# Redesigning a nanobody against a bacterial sensory rhodopsin transducer

The target is a sensory rhodopsin transducer from bacteria, and the sequence used may be just one domain of it. The binding site spans neighbouring strands and the loops around them, mixing greasy side chains with charged ones. All structures and binding outcomes here were computed, and none was measured in an experiment.

Target sequence: MRPRSAGVGATTWVVADGYIPPRSSGPEPEMTSHDSICMLNAGDTGARVLVRVYFTDREPAGPFVLSIPARRAFHQRINDLHDPERIPVGTDYCLVVTSDVPIVVQHTRLDSRQEANALMSTIAFPVSPQELPGFPPGLSRG

Starting nanobody: DVQLQASGGGSVQAGGSLRLSCVASQNLDDFDYMGWYRQVPGSQRERVALILKDFSDAAGSVEGRFTISRDNAKNSIYLQMNNLKPEDSAVYYCRAKGIGAYWGQGTQVTVSS

Backbone model:
Amino acid sequence: MRPRSAGVGATTWVVADGYIPPRSSGPEPEMTSHDSICMLNAGDTGARVLVRVYFTDREPAGPFVLSIPARRAFHQRINDLHDPERIPVGTDYCLVVTSDVPIVVQHTRLDSRQEANALMSTIAFPVSPQELPGFPPGLSRG
Amino acid sequence: DVQLQASGGGSVQAGGSLRLSCVASQNLDDFDYMGWYRQVPGSQRERVALILKDFSDAAGSVEGRFTISRDNAKNSIYLQMNNLKPEDSAVYYCRAKGIGAYWGQGTQVTVSS
Repeated sequence: MRPRSAGVGATTWVVADGYIPPRSSGPEPEMTSHDSICMLNAGDTGARVLVRVYFTDREPAGPFVLSIPARRAFHQRINDLHDPERIPVGTDYCLVVTSDVPIVVQHTRLDSRQEANALMSTIAFPVSPQELPGFPPGLSRG
Repeated sequence: DVQLQASGGGSVQAGGSLRLSCVASQNLDDFDYMGWYRQVPGSQRERVALILKDFSDAAGSVEGRFTISRDNAKNSIYLQMNNLKPEDSAVYYCRAKGIGAYWGQGTQVTVSS
């Protein structure tokens, strides 16, 4: 299937850095240490989004299912994912985000373990589905 | 006012198969996704399988043994369970997620060694 020139962004995104700091300082919830993905659906169709979390030492968690209405932003703290499970704090992971329509994905972390906060943000890495058929894995037939 | 009717549970010996069915009172495309969950006494419900219109997934503990499918014409989803093990014994629940979360009544699966 050739990619279409519809919508803004891509349908597969990778964040090769994930970590939820295990402690916080300052007012909750604004200053709660967190890892997050921030997404834009600029198109006219609602987006169904799957998040998979890959660890260094165990099988991936998820997929976690999110819905982003047409023409909306959606910010998801990784701390708040809970179905099918919660993501442990203080643990290194990577994220794979897929969508049934094009979206844009950004990663942001607040580390408030100390008063001098640390912030980082980066655009996620977009991946063409044609370059990685069947990635990320789901139930294939059989 | 969403109703989900689950069926197909029962008792089988280890290595056997069962097929669970869940019929929704409305078109499946009205939901964001559907799934099968199971619960043993004293534990939280765990998601066993998930299905969307063009995508499905099964938990690692049942990967390769359980397959979820849907039939929009019958407003139904199914869970085909093969090579059943005693640890698969649980009450199985069908769930649909849209604006809210809706649960079916459980159906008991019992696998004897």

Residues are numbered sequentially along each chain, not by an antibody scheme.

In the starting model, the binder's Tyr33, Tyr37, Arg47 and Arg95 surrounded the target's Asp83 with hydrogen bonds and salt bridges. The binder's Asp32 paired with the target's Arg48, while its second binding loop, CDR2, lay across the target's Arg48, Leu50, Pro63 and Val65.

## Phenylalanine 55 to tyrosine and serine 56 to asparagine

The first variant changed two CDR2 residues: Phe55, which rested on the target's Leu50 and Pro63, and Ser56, which grazed its Gly138 and Leu139. Predicted binding was severely impaired. No reliable pose emerged, and this variant alone could not show which substitution was responsible.

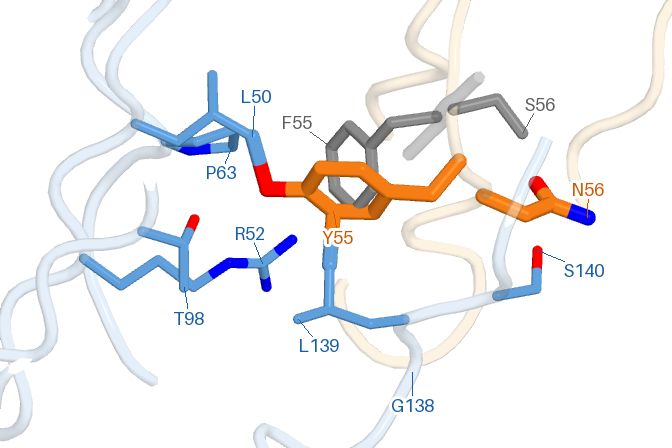
Phenylalanine 55 to tyrosine and serine 56 to asparagine near the target's Leu50, Arg52 and Pro63, with old side chains gray, new ones orange and target residues blue. The close-ups each come from a single predicted structure, whose polar contacts are dashed; the description keeps to bonds found in a majority of the models.

## Tyrosine 33 to alanine, serine 56 to glycine and aspartate 57 to threonine

In CDR1, Tyr33 lay against the target's Val65 and hydrogen-bonded to its Asp83. In CDR2, Ser56 brushed the target's Gly138 and Leu139, and Asp57 leaned on its Pro63. With all three replaced, the modelled grip loosened drastically, leaving no trustworthy pose. Losing the tyrosine's ring and hydroxyl is a plausible cause, though the other substitutions may have contributed.

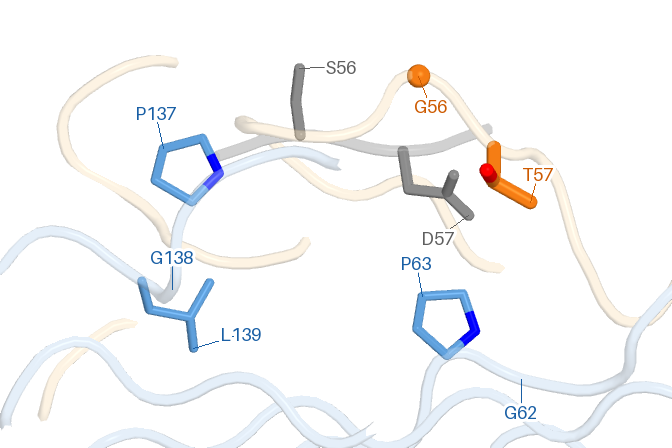
Aspartate 57 to threonine and serine 56 to glycine, with the target's Pro63, Gly138 and Leu139.

## Lysine 53 to aspartate

This substitution reversed the charge of a CDR2 residue that had no steady target contact. The variant was predicted to bind more weakly than the starting design. Yet Asp53 formed a salt bridge with the target's Arg48, and the binder's Glu63 gained contact with the target's Pro137. These gains do not explain the decline.

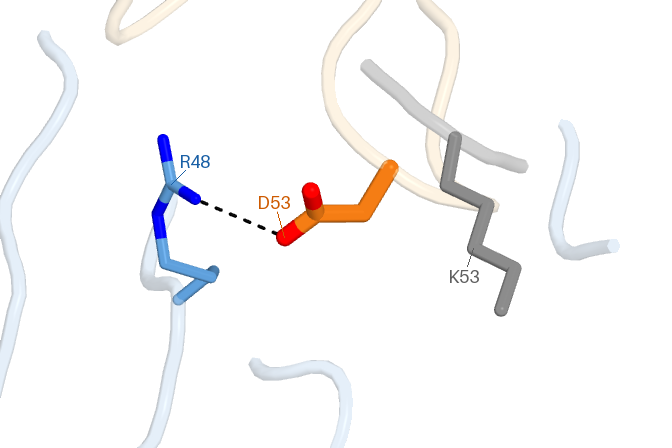
Lysine 53 to aspartate, with the target's Arg48.

## Phenylalanine 55 to tyrosine

Here the only change was a hydroxyl added to the binder's ring on the target's Leu50 and Pro63. Predicted binding improved, making this the best design so far.

Tyr55 kept both contacts, reached the target's Gly138 and Leu139, and hydrogen-bonded to its Arg52. The binder's Tyr37 also settled against the target's Asp83, while Asp57 eased off the target's Pro63. Tyrosine probably suits this spot because it can cover a greasy patch and still meet a polar group at the edge. In hindsight, Asn56 was the likely problem in the first variant.

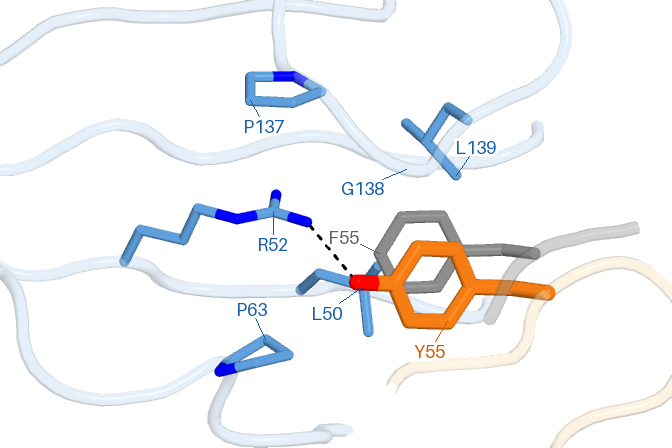
Phenylalanine 55 to tyrosine, with the target's Leu50, Arg52, Pro63, Gly138 and Leu139.

## Tyrosine 55 to histidine

Histidine next replaced Tyr55, the residue bridging the target's Leu50, Arg52, Pro63, Gly138 and Leu139. The computed grip became far looser, with no dependable pose. A smaller, more polar ring probably covers the hydrophobic patch less well than either tyrosine or phenylalanine.

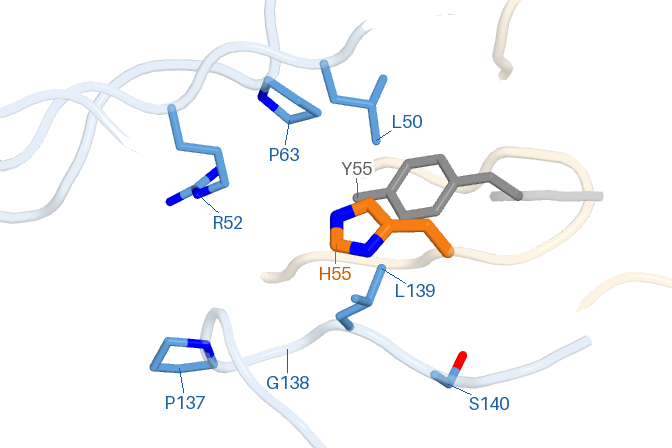
Tyrosine 55 to histidine, with the target's Leu50, Arg52, Pro63 and Leu139.

## Aspartate 54 to serine and serine 56 to threonine

In CDR2, Asp54 sat near a like charge, the target's Asp100, and Ser56 only skimmed the target's Gly138. The double variant was expected to bind far more weakly than the best design so far, and could not be placed with confidence. Removing a repulsion should help in principle, so the old contacts offer no explanation.

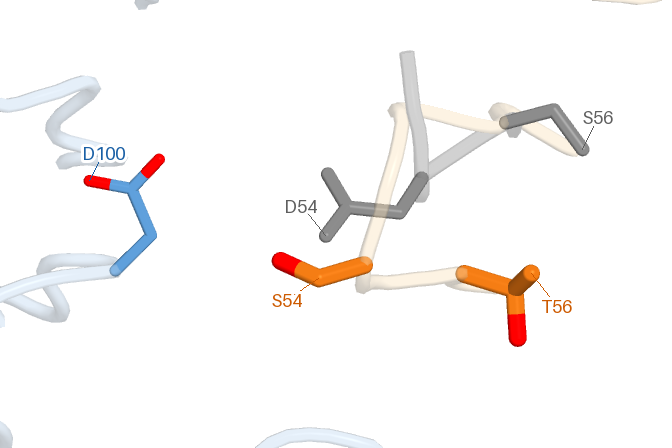
Aspartate 54 to serine and serine 56 to threonine, with the target's Asp100.

## Leucine 52 to lysine, serine 56 to threonine and aspartate 57 to serine

The binder's Leu52 nestled against the target's Arg48 and Val65, while Ser56 and Asp57 made glancing contact with the target's Gly138 and Pro63, respectively. Predicted binding fell sharply with these substitutions, and no convincing pose remained. Lysine would put a positive charge beside an arginine, which makes it a suspect, but it was not tested alone.

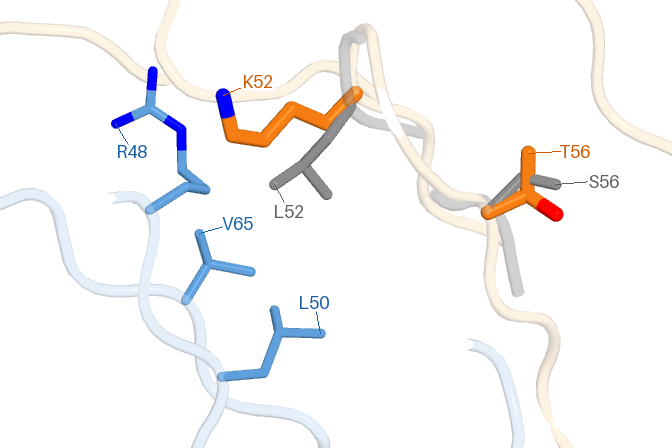
Leucine 52 to lysine and serine 56 to threonine, overlaid on the earlier design's pose, with the target's Arg48, Leu50 and Val65.

## Serine 56 to threonine and isoleucine 99 to glutamate

Ser56 lightly touched the target's Gly138, and Ile99, in CDR3, had no steady partner. Replacing both loosened the predicted grip.

Glu99 found no partner either. The backbones of the binder's Thr56 and Asp54 hydrogen-bonded to those of the target's Ser140 and Gly142, and CDR2 gained some packing. However, the binder's Tyr37 lost the target's Asp83, and Leu52 left the target's Val65. The new contacts may not have repaid those losses.

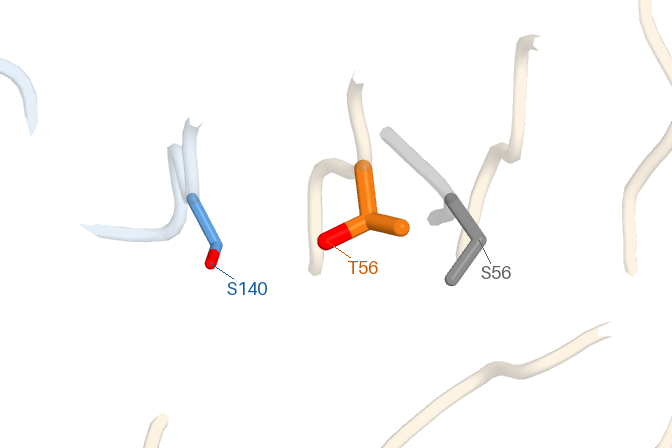
Serine 56 to threonine, with the target's Ser140.

## Phenylalanine 31 to asparagine, leucine 50 to phenylalanine and tyrosine 55 to aspartate

Phe31, in CDR1, made no lasting target contact. The binder's Leu50 rested on the target's Val65, and Tyr55 covered the patch around the target's Leu50 and Pro63 while bonding to its Arg52. This variant was predicted to bind much more weakly than the best design so far, without a credible pose. Trading the ring at 55 for a small charged group probably hurt, though its effect cannot be separated from the others.

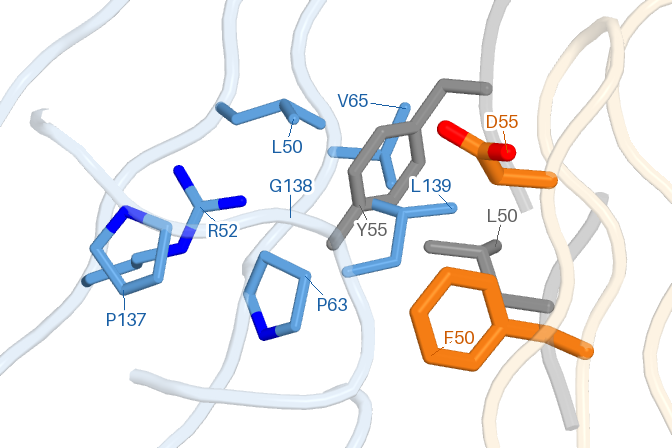
Tyrosine 55 to aspartate and leucine 50 to phenylalanine, with the target's Leu50, Arg52, Pro63 and Val65.

## Lysine 53 to aspartate and aspartate 57 to histidine

The binder's Lys53 still lacked a steady partner, and Asp57 just reached the target's Pro63. Modelled binding improved with this pair, and the variant became the best design so far.

His57 packed against the target's Pro63, as rings often do with proline. Asp53 formed a salt bridge with the target's Arg48 but also approached its Asp100. The binder's Leu52 exchanged the target's Val65 for Leu139, and Tyr33 and Arg47 lost their bonds to the target's Asp83. Since Asp53 alone had fared worse, histidine may have supplied the gain, but that earlier test lacked Tyr55.

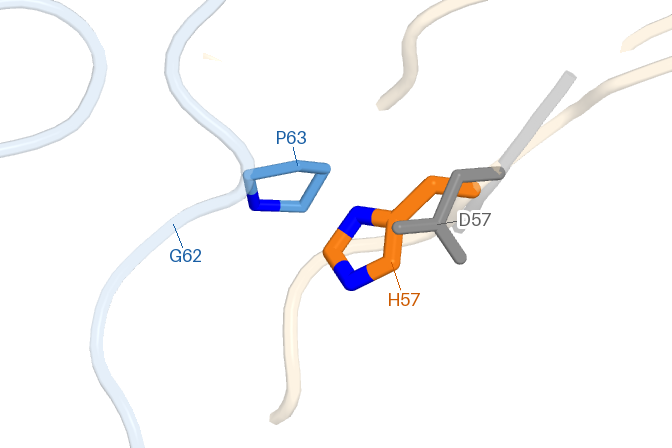
Aspartate 57 to histidine, with the target's Gly62 and Pro63.

## Aspartate 53 to threonine, aspartate 54 to asparagine and serine 56 to threonine

The binder's Asp53 sat between the target's Arg48, which attracted it, and Asp100, which repelled it. Neither Asp54 nor Ser56 now touched the target steadily. With all three substituted, the predicted grip tightened, and this variant took over as the best design so far.

Thr53 only brushed the target's Arg48, Asn54 grazed its Ser140 and Gly142, and Thr56 had no steady contact. Elsewhere, the binder's Tyr33 and Arg47 regained their bonds to the target's Asp83. Shedding two negative charges near the target's Asp100 may have let the binder seat better, although no single substitution can be credited.

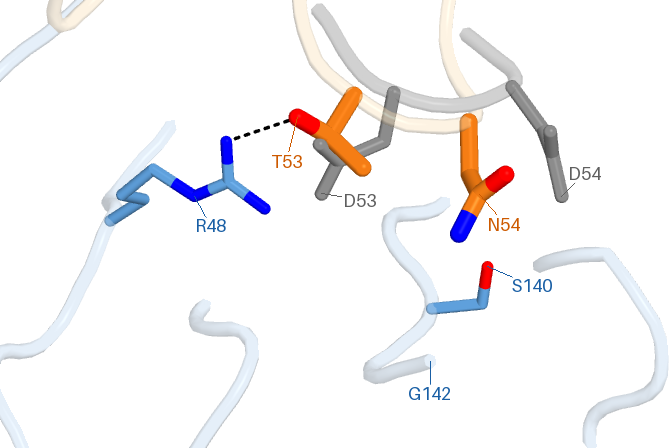
Aspartate 53 to threonine and aspartate 54 to asparagine, with the target's Arg48, Ser140 and Gly142.

## Leucine 52 to tryptophan, asparagine 54 to tyrosine and arginine 95 to lysine

The binder's Leu52 touched the target's Arg48, Val65 and Leu139, and Asn54 skimmed its Ser140 and Gly142. Arg95, in CDR3, formed a salt bridge with the target's Asp83. The variant was computed to bind far more weakly than the best design so far.

Trp52 gained the target's Leu50 and Phe135 but lost its Leu139. Tyr54 made no steady contact, and Lys95 kept the salt bridge. These contacts do not clearly account for so large a drop.

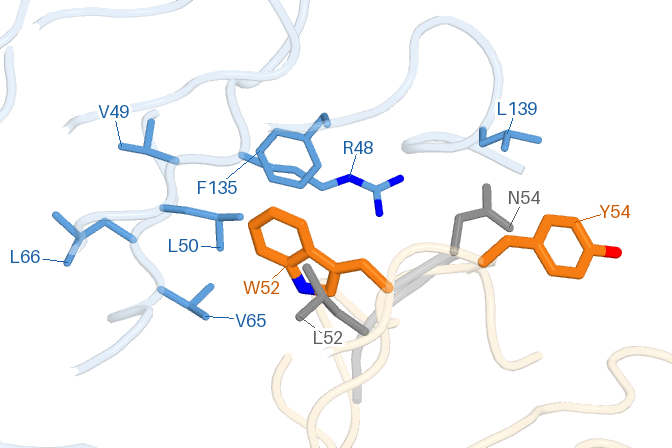
Leucine 52 to tryptophan and asparagine 54 to tyrosine, with the target's Arg48, Leu50, Val65, Phe135 and Leu139.

## Leucine 50 to tryptophan

This substitution enlarged the binder's side chain lying against the target's Val65. Predicted binding was badly impaired, and no reliable pose was found. The space probably fits a leucine but not a bulky, rigid ring.

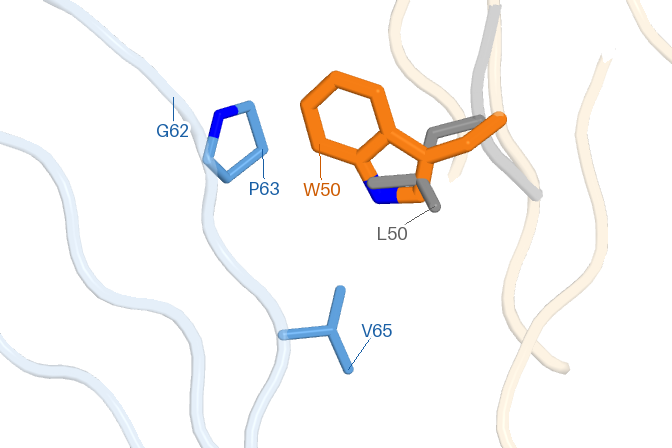
Leucine 50 to tryptophan, overlaid on the earlier design's pose, with the target's Gly62, Pro63 and Val65.

## Tyrosine 33 to phenylalanine, leucine 50 to phenylalanine and tyrosine 55 to threonine

The binder's Tyr33 and Leu50 both touched the target's Val65, and Tyr33 also bonded to its Asp83. Tyr55 held the target's Leu50, Arg52, Pro63 and Leu139. Changing all three greatly loosened the modelled grip and left the pose uncertain. The variant lacked a hydroxyl at 33, added bulk at 50 and removed the ring at 55, any of which could have mattered.

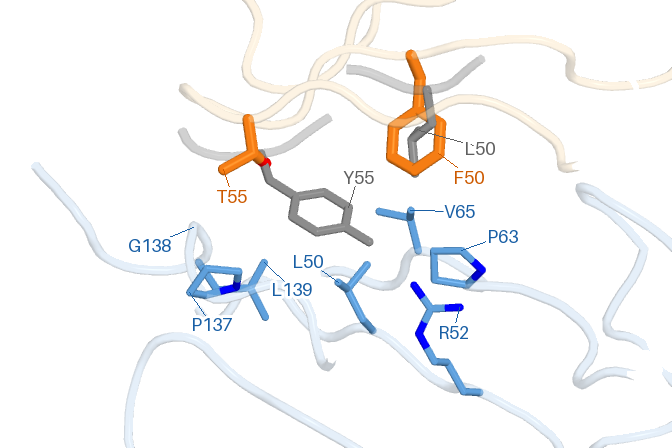
Tyrosine 55 to threonine and leucine 50 to phenylalanine, with the target's Leu50, Arg52, Pro63 and Val65.

## Aspartate 32 to serine

Asp32, in CDR1, now hydrogen-bonded to the target's Ser67. The serine variant was predicted to bind about as strongly as the best design so far, and was not carried forward. Ser32 made only slight contact with the target's Ser67, suggesting that the bond contributed little.

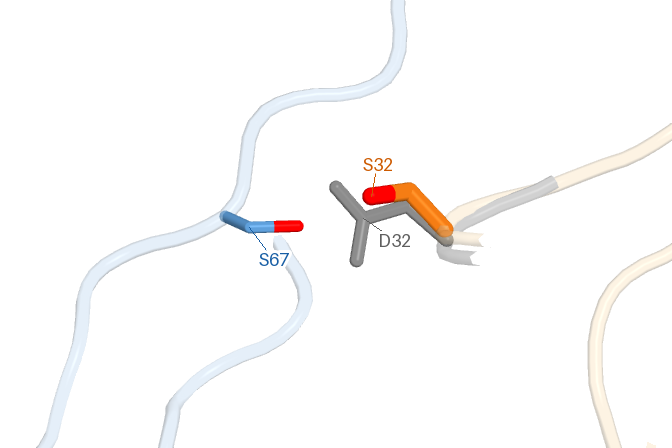
Aspartate 32 to serine, with the target's Ser67.

## The best design and what the target wants

The best design overall carried five substitutions, all in CDR2: lysine 53 to threonine, aspartate 54 to asparagine, phenylalanine 55 to tyrosine, serine 56 to threonine and aspartate 57 to histidine. It was predicted to bind far better than the starting nanobody, with a confidently modelled interface.

Final nanobody: DVQLQASGGGSVQAGGSLRLSCVASQNLDDFDYMGWYRQVPGSQRERVALILTNYTHAAGSVEGRFTISRDNAKNSIYLQMNNLKPEDSAVYYCRAKGIGAYWGQGTQVTVSS

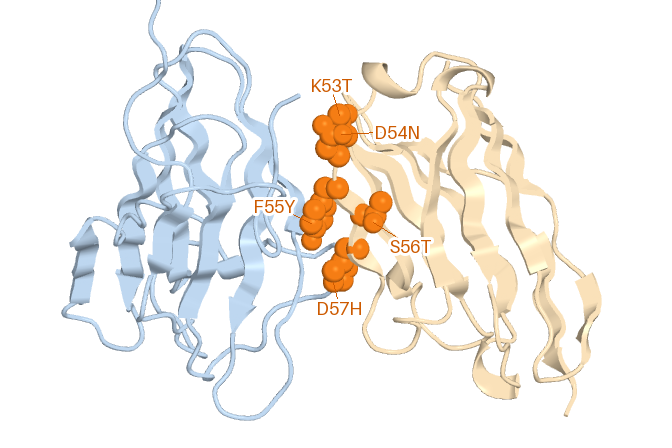
The final complex, with the target pale blue, the binder pale orange and side chains that differ from the start as orange spheres.

The predictions favor a binder that surrounds the target's Asp83 with tyrosine hydroxyls at positions 33 and 37 and positive charges at 47 and 95. Beside that polar cluster, they favor moderately sized hydrophobic residues, the leucines at 50 and 52, against the target's Val65. The clearest preference is for tyrosine at 55, covering the target's Leu50, Pro63 and Leu139 while bonding to its Arg52. Histidine at 57 against the target's Pro63, and neutral polar residues at 53, 54 and 56, also did well, though only in combination. Position 32 appears more forgiving.

The predictions argue against tryptophan at the binder's position 50 and histidine at 55. Less directly, they disfavor losing the ring at 55, asparagine at 56, and charge or bulk at 52. They also suggest avoiding new contacts at the edge of the site that come at the cost of the bonds around the target's Asp83, unless other gains repay the loss.